# Designing a nanobody against the ribonuclease VapC

An arginine stands at the end of a helix in ribonuclease VapC from an unclassified Sphingopyxis, just before the chain turns through a glycine and an isoleucine. This corner and the helices around it form the site for a 112-residue nanobody. All structures and binding effects described here are computed, and none has been measured.

Target sequence: MTTVLDASAILALLLDETGSNIVLDQLADAHLSTVNMSEAIAKLAERGIGTGQVRRQIERLELHIHDFDADQAERAAALRPLTKPFGLSLGDRACLALAQRLGVPVLTSDRRMADAAPAADLQIDTIR

Starting nanobody: EVQLVESGGGLVQAGGSLRLSCVASGISIRGLVLAWYRQPPGNERDWVATINDEGLYYADSVKGRFTVSRDNAKNTLYLQMNSLEPEDTATYYCWDFDNRIWGQGTLVTVSS

Backbone model:
């Protein structure tokens, strides 16, 4: 199955958190925005794990990694009015913009992201 | 092959101290990024502390009370826990990030 992962889903896999098996099952055709990759790297760097070490572990997952280009930036901006009531960050909207472009569901551990699914006209599934 | 085994958990009164150990086998801990996590009853694992070649890192909730260290000759990671509080009650795990290996855990119970 083709899915887009947000930072929380990647972190669940790297940290063996509840729901990581769901992420693992979808990994063969999983997609990730470089914005969400940056969020995951930063989170673990704050905990003393070198940014290069985190990047290497993410790359070993062999995900389809997508640059956040100008077209994606415009899509993410267009999502802001629709998702503002749910408190979604730019990183969250970058994840949704990629899912819109690919026409595929999002996996996340963030219930605020899942709650935004009707407003974003996307399928958003929680891993826990 | 590669294993991490925690020990030193137990029941302690609030204000007390414990020292946890995590012995590695099948791999040298020299140069690794090693961490302590804890899982309070009914909750997810929370990060506690990390040690690497460049420094020591602590969660805000344990700064000043907990000290992470290692002894490369004994292939052992330590967590010295002082001024323990009931909210420190959890199963404590050691973790090797690069190999993605967790220990089995050691239970710490802090009573008031």

Residues are numbered sequentially along each chain, without an antibody numbering scheme. The arginine is target R47, which lies against binder W47 and Y57. Binder T50 and N52 hydrogen-bond to the target backbone at R47 and G48, while the CDR3 residues F97 and D98 face the helix carrying target Q53 and Q57.

Each design makes substitutions in the reference, meaning the best binder so far, and is compared with it. The starting nanobody is the first reference.

## Design 1

Do V33->A and F97->S together favour binding or disfavour it? They strongly disfavour it in the prediction. In the reference, V33 of CDR1 rests on target I49, and the F97 ring lies among target L44, I49, Q53, V54 and Q57. The variant cannot be placed reliably. Both substitutions remove nonpolar surface near I49, a plausible cause, but their effects cannot be separated here.

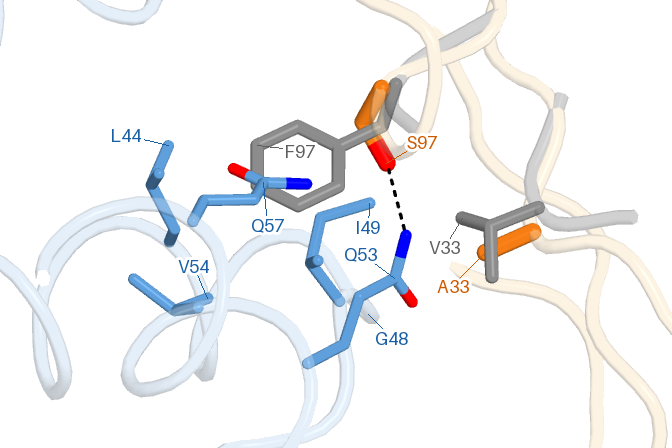
F97->S and V33->A near target L44, I49, Q53, V54 and Q57, with old side chains gray, new ones orange and target residues blue. Each close-up shows one of several predicted models, with close polar atoms joined by dashes; the text counts only contacts that most of the models share.

## Design 2

Does D98->Q raise, lower or preserve binding? It roughly preserves predicted binding. D98 hydrogen-bonds to target Q53 and, through its backbone, to Q57, whereas the longer, neutral glutamine only grazes them. These bonds appear dispensable here, perhaps because water can replace them. The reference stays.

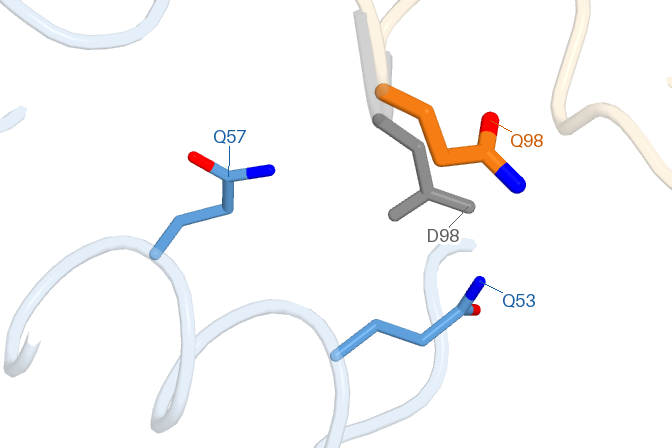
D98->Q beside target Q53 and Q57.

## Design 3

Would V33->H with F97->L strengthen the binder's grip? No, the predicted grip is far weaker. Histidine puts a larger, polar ring where valine meets target I49, and leucine replaces the flat ring that reaches L44 and V54. No trustworthy complex emerges, so the new contacts are unknown and either substitution could be responsible.

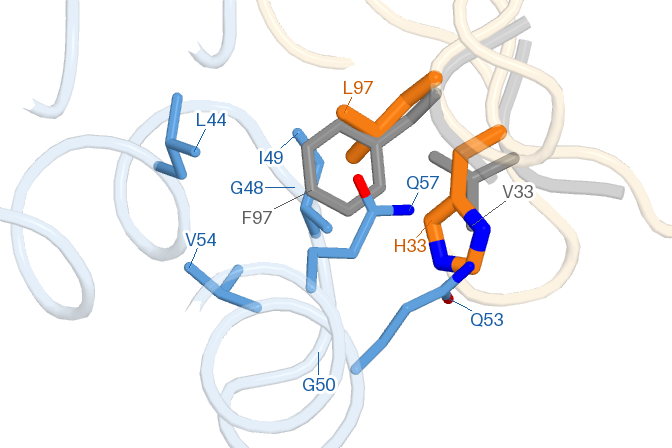
F97->L and V33->H near target L44, G48, I49, Q53, V54 and Q57.

## Design 4

Do F97->L and R100->K help binding or hinder it? They are predicted to hinder it greatly. R100, in CDR3, only brushes target L14, Q57 and L61, and lysine keeps its charge. The variant has no dependable placement. Losing the well-engaged F97 ring seems the likelier cause, though it is not isolated.

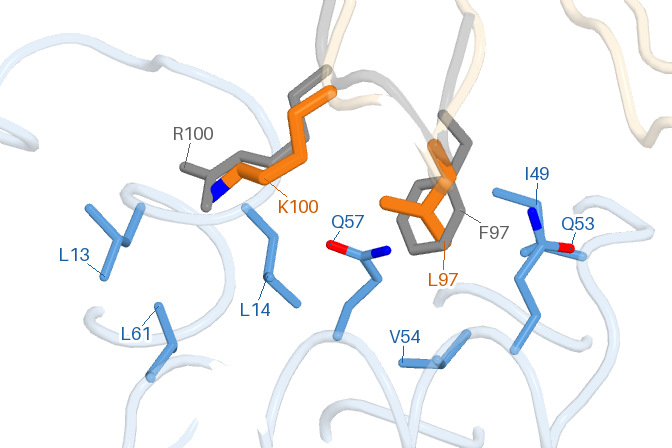
F97->L and R100->K near target L14, I49, Q53, V54, Q57 and L61.

## Design 5

Is binding raised, lowered or preserved by N52->R with D98->E? It is about preserved in the model. In CDR2, R52 keeps asparagine's hydrogen bond to the target G48 backbone and also lies along I49 and G50. E98 gives up the bond to Q53, keeps the backbone bond to Q57 and reaches target R60 to form a salt bridge. The added contacts bring no net gain, and neither substitution is kept.

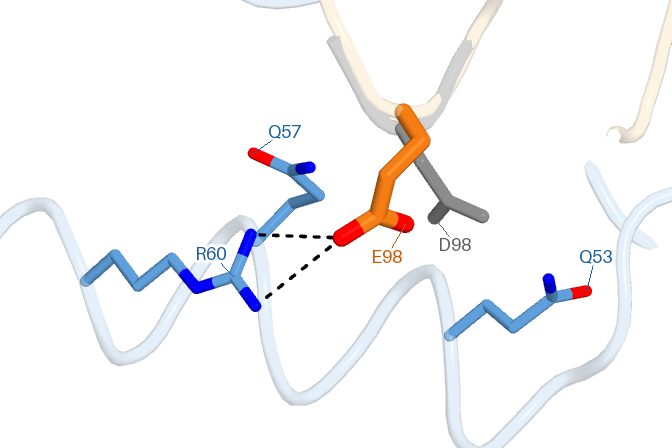
D98->E with target Q53, Q57 and R60.

## Design 6

Would Y57->F and F97->L tighten the hold on the target? No, the computed hold is much looser. Binder F57 meets target R47 and G48 just as tyrosine does. L97 still touches Q53, V54 and Q57 but loses the nonpolar L44 and I49. New contacts from binder V33, Y37 and T50 do not compensate. The pattern suggests that leucine is greasy enough for this patch but lacks the size or shape to fill it.

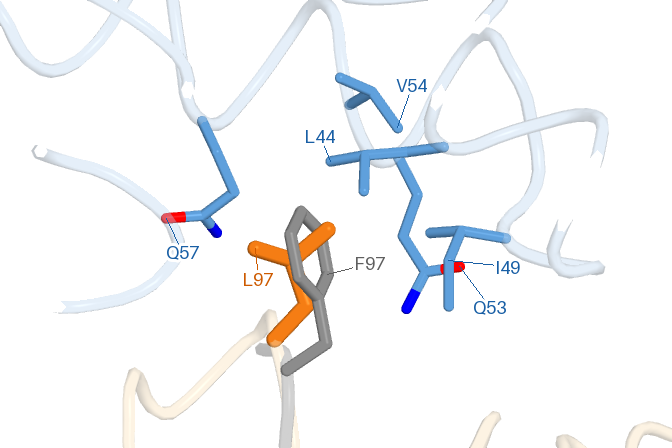
F97->L among target L44, I49, Q53, V54 and Q57.

## Design 7

Does F97->S alone favour binding or disfavour it? It disfavours predicted binding by a wide margin. The ring's contacts with target L44, I49, Q53, V54 and Q57 give way to a complex too uncertain to interpret. This substitution suffices for a large loss, presumably because a small hydroxyl side chain cannot cover the hydrophobic patch.

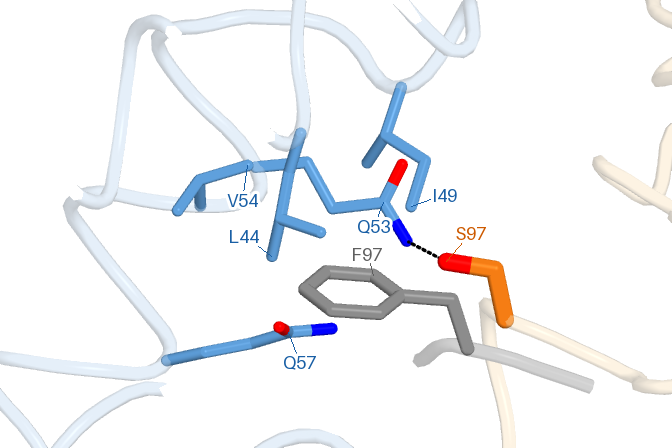
F97->S facing target L44, I49, Q53, V54 and Q57.

## Design 8

Does Y57->G raise binding, lower it or leave it alone? It leaves predicted binding about level. Tyrosine leans on target R47 and G48, which glycine scarcely reaches. Binder T50 loses contact with G48, F97 and D98 lose their links to Q53, and framework W102 gains a hydrogen bond to target D16. This aromatic ring appears far less necessary than F97. The reference is unchanged.

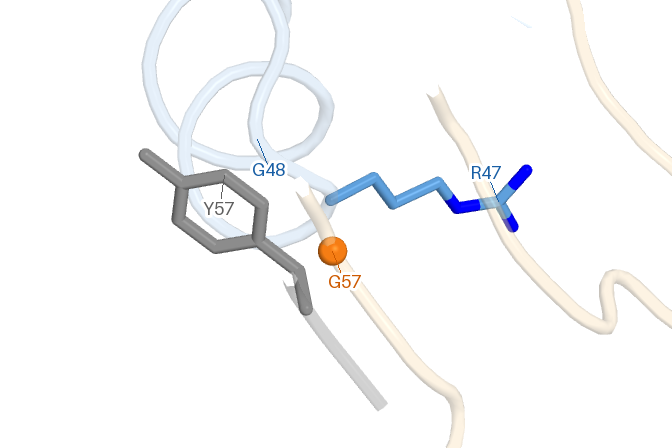
Y57->G next to target R47 and G48.

## Design 9

Would Y57->P with F97->Q give a firmer grip? No, the grip is predicted to weaken. Proline hardly meets target R47 and G48. Q97 touches I49 and hydrogen-bonds to Q57 through side chain and backbone, but loses L44, Q53 and V54. Binder Y37 and W102 gain contacts, while E44, T50 and D98 lose some. Polar bonds seem a poor exchange for the ring, although proline may also strain CDR2.

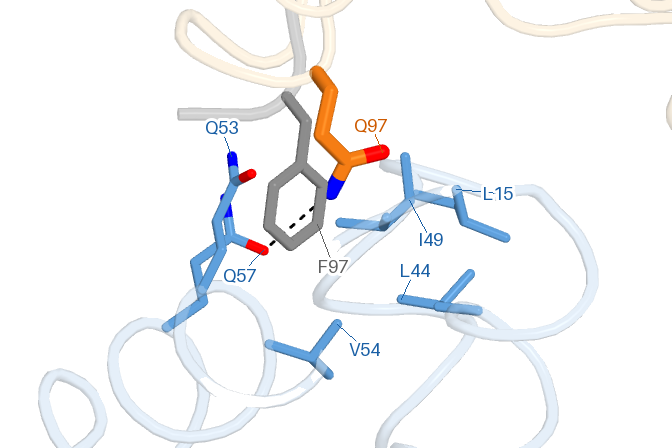
F97->Q near target L15, L44, I49, Q53, V54 and Q57.

## Design 10

Does D98->N work for binding or against it? Against it, according to the prediction. Asparagine has aspartate's shape without its charge, and the hydrogen bonds to target Q53 and Q57 fade to glancing contact. Glutamine loses the same bonds in design 2 without a penalty, so the contacts do not explain the difference.

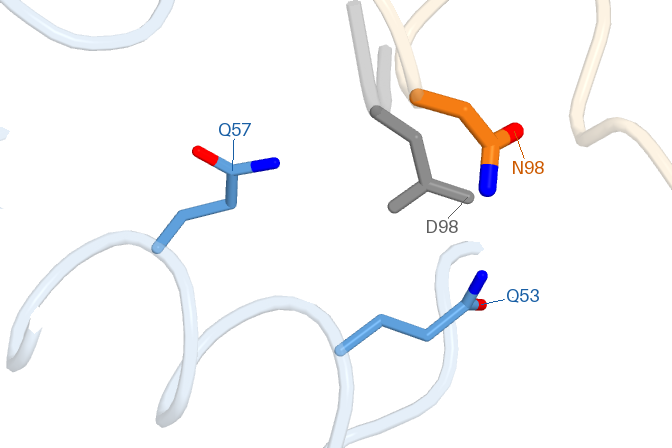
D98->N beside target Q53 and Q57.

## Design 11

Do F97->S and D98->S raise, lower or preserve binding? They lower predicted binding sharply. S97 touches target I49 and hydrogen-bonds to Q53 and Q57, but leaves L44 and V54 behind. S98 keeps only faint contact with Q53 and Q57, and binder T50 newly rests against R47. Since F97->S is so costly alone, it could account for the whole loss.

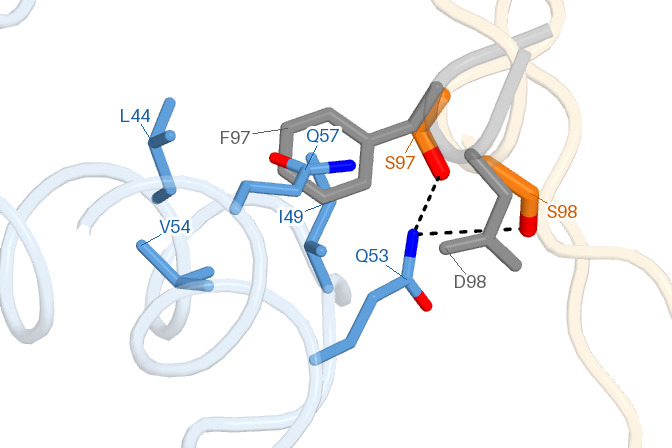
F97->S and D98->S with target L44, I49, Q53, V54 and Q57.

## Design 12

Would N52->E and W95->A strengthen the grip? No, the model makes it far weaker. N52 hydrogen-bonds to the target G48 backbone, while W95 of CDR3 just skims L14. The variant finds no convincing position. Glutamate cannot donate a hydrogen bond to a backbone carbonyl, and removing tryptophan may leave CDR3 unsupported. Either could matter.

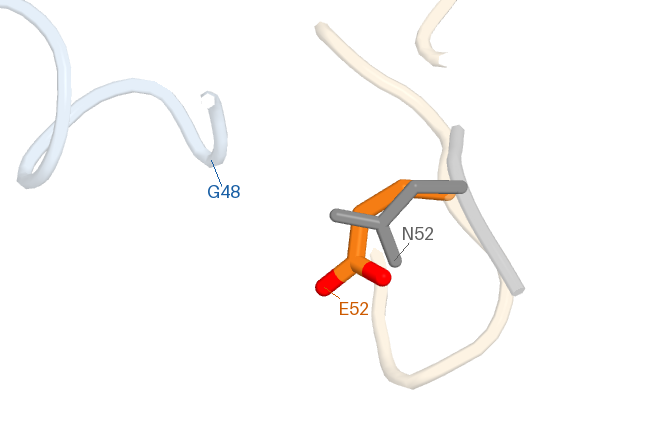
N52->E near target G48.

## Design 13

Do F97->N and D98->N favour binding or disfavour it? They heavily disfavour it in the calculation. Small amides replace both the ring over target L44, I49 and V54 and the carboxylate beside Q53, and the resulting complex is unreliable. This fits the cost of D98->N alone and of the other designs lacking F97.

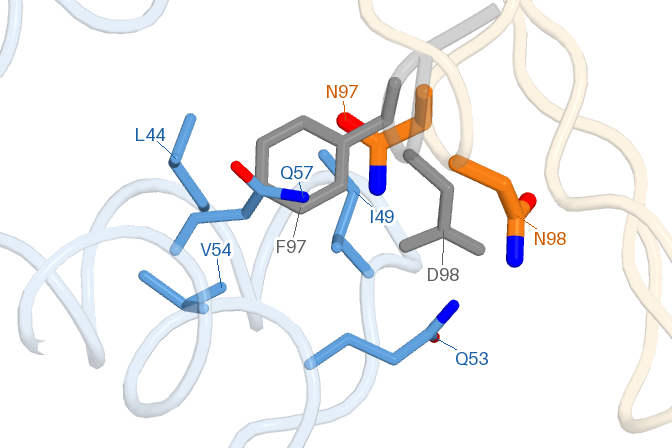
F97->N and D98->N near target L44, I49, Q53, V54 and Q57, with the variant laid onto the reference's pose.

## Design 14

Does N52->S lift binding, reduce it or hold it steady? It reduces predicted binding. Asparagine hydrogen-bonds to the target G48 backbone, but serine hardly gets near. Arginine keeps that bond in design 5 with no overall loss, which suggests that this position needs a donor with enough reach.

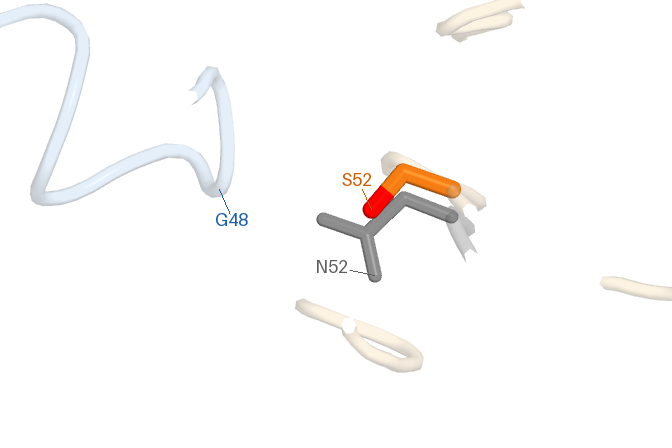
N52->S near target G48.

## Design 15

Would R100->L strengthen how the binder grips the target? Yes, it strengthens predicted binding. Arginine only brushes target L14, Q57 and L61, whereas leucine settles against L14 and Q57. An uncharged, nonpolar side chain probably suits this leucine-rich edge better. Binder Y37 also gains contact with target L15, and the F97 backbone bonds to Q57, while Y57 loses R47 and D98 loses its bond to Q53. This design becomes the reference, carrying L100 forward.

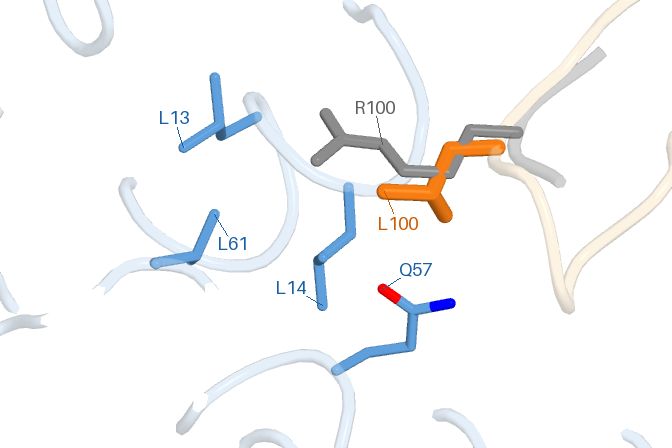
R100->L with target L13, L14, Q57 and L61.

## Design 16

Do V33->S and Y57->F favour binding or disfavour it? They favour it in the prediction. S33 trades valine's contact with target I49 for a hydrogen bond to Q53, and F57 rests on G48 as tyrosine does. Binder D98 regains its bond to Q53, while W95 loses a contact that the reference makes with I49. The bonding around Q53 is a plausible source of the gain, but neither substitution is tested alone. Both join L100 in the new reference.

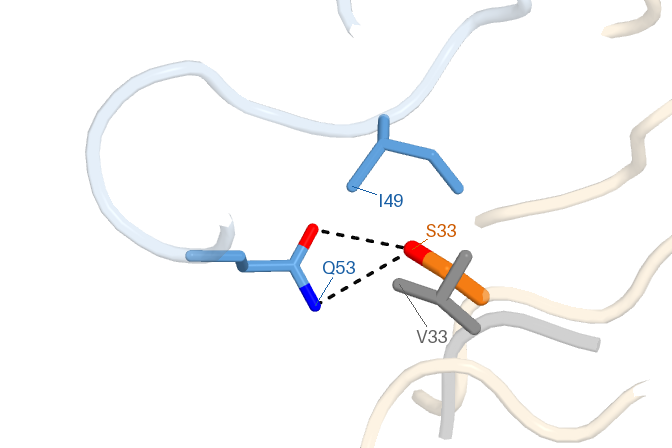
V33->S beside target I49 and Q53.

## Design 17

Does T50->E raise, lower or preserve binding? It lowers predicted binding severely. T50 of CDR2 hydrogen-bonds to the backbone of target R47, and with glutamate no credible complex forms. An acid might seem a natural partner for arginine, but the bond here is to the main chain. A longer, charged side chain probably crowds the turn and cannot replace threonine's hydroxyl as a donor. The reference stays.

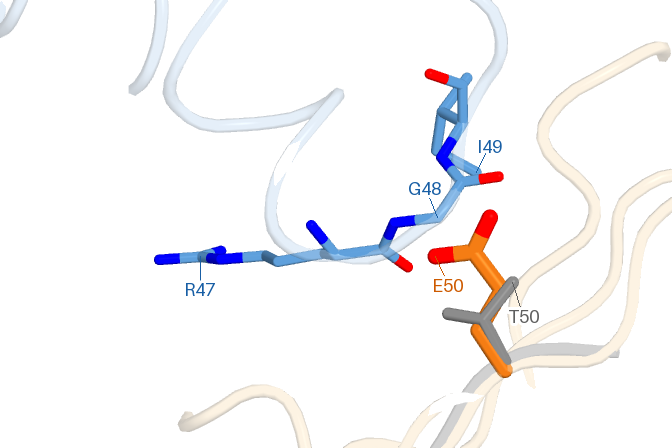
T50->E near target R47, G48 and I49, with the variant laid onto the reference's pose.

## The resulting binder

Design 16 is the best overall, carrying V33->S, Y57->F and R100->L. Its predicted binding is far better than that of the starting nanobody, and its interface is modelled with confidence.

Final nanobody: EVQLVESGGGLVQAGGSLRLSCVASGISIRGLSLAWYRQPPGNERDWVATINDEGLFYADSVKGRFTVSRDNAKNTLYLQMNSLEPEDTATYYCWDFDNLIWGQGTLVTVSS

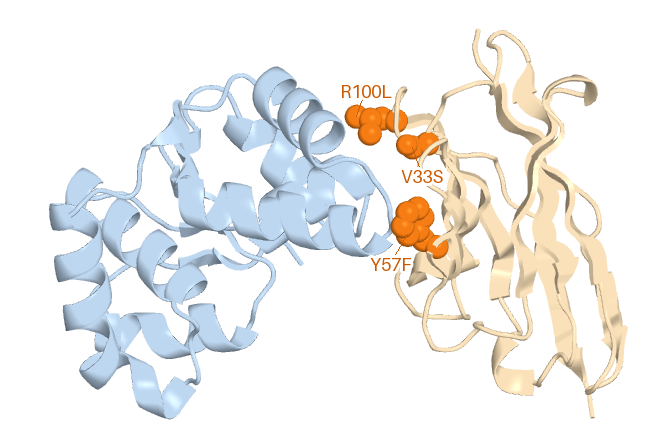
The whole final complex, with the target pale blue, the binder pale orange and the side chains that differ from the start as orange spheres.

## What does this target want from a binder?

Above all, the predictions favour a large aromatic side chain at binder position 97, covering target I49 and V54 between Q53 and Q57. Every design that replaces this phenylalanine, whether with leucine or a polar residue, fares worse.

At the target's R47 and G48 turn, they favour hydrogen-bond donors that reach the backbone: a compact threonine at binder position 50 and asparagine at 52. Glutamate at 50 and serine at 52 are best avoided.

They also favour leucine over arginine at binder position 100, against target Q57, and serine at 33, bonded to Q53, in combination with F57. Position 57 can lose its ring at little predicted cost. Position 98 tolerates glutamine, and glutamate alongside R52, but asparagine is disfavoured.

The remaining contacts come from binder Y37, W95 and W102 around target L15, Y37 and W47 at R47, and E44 at T18. None is varied alone, so their individual worth remains open.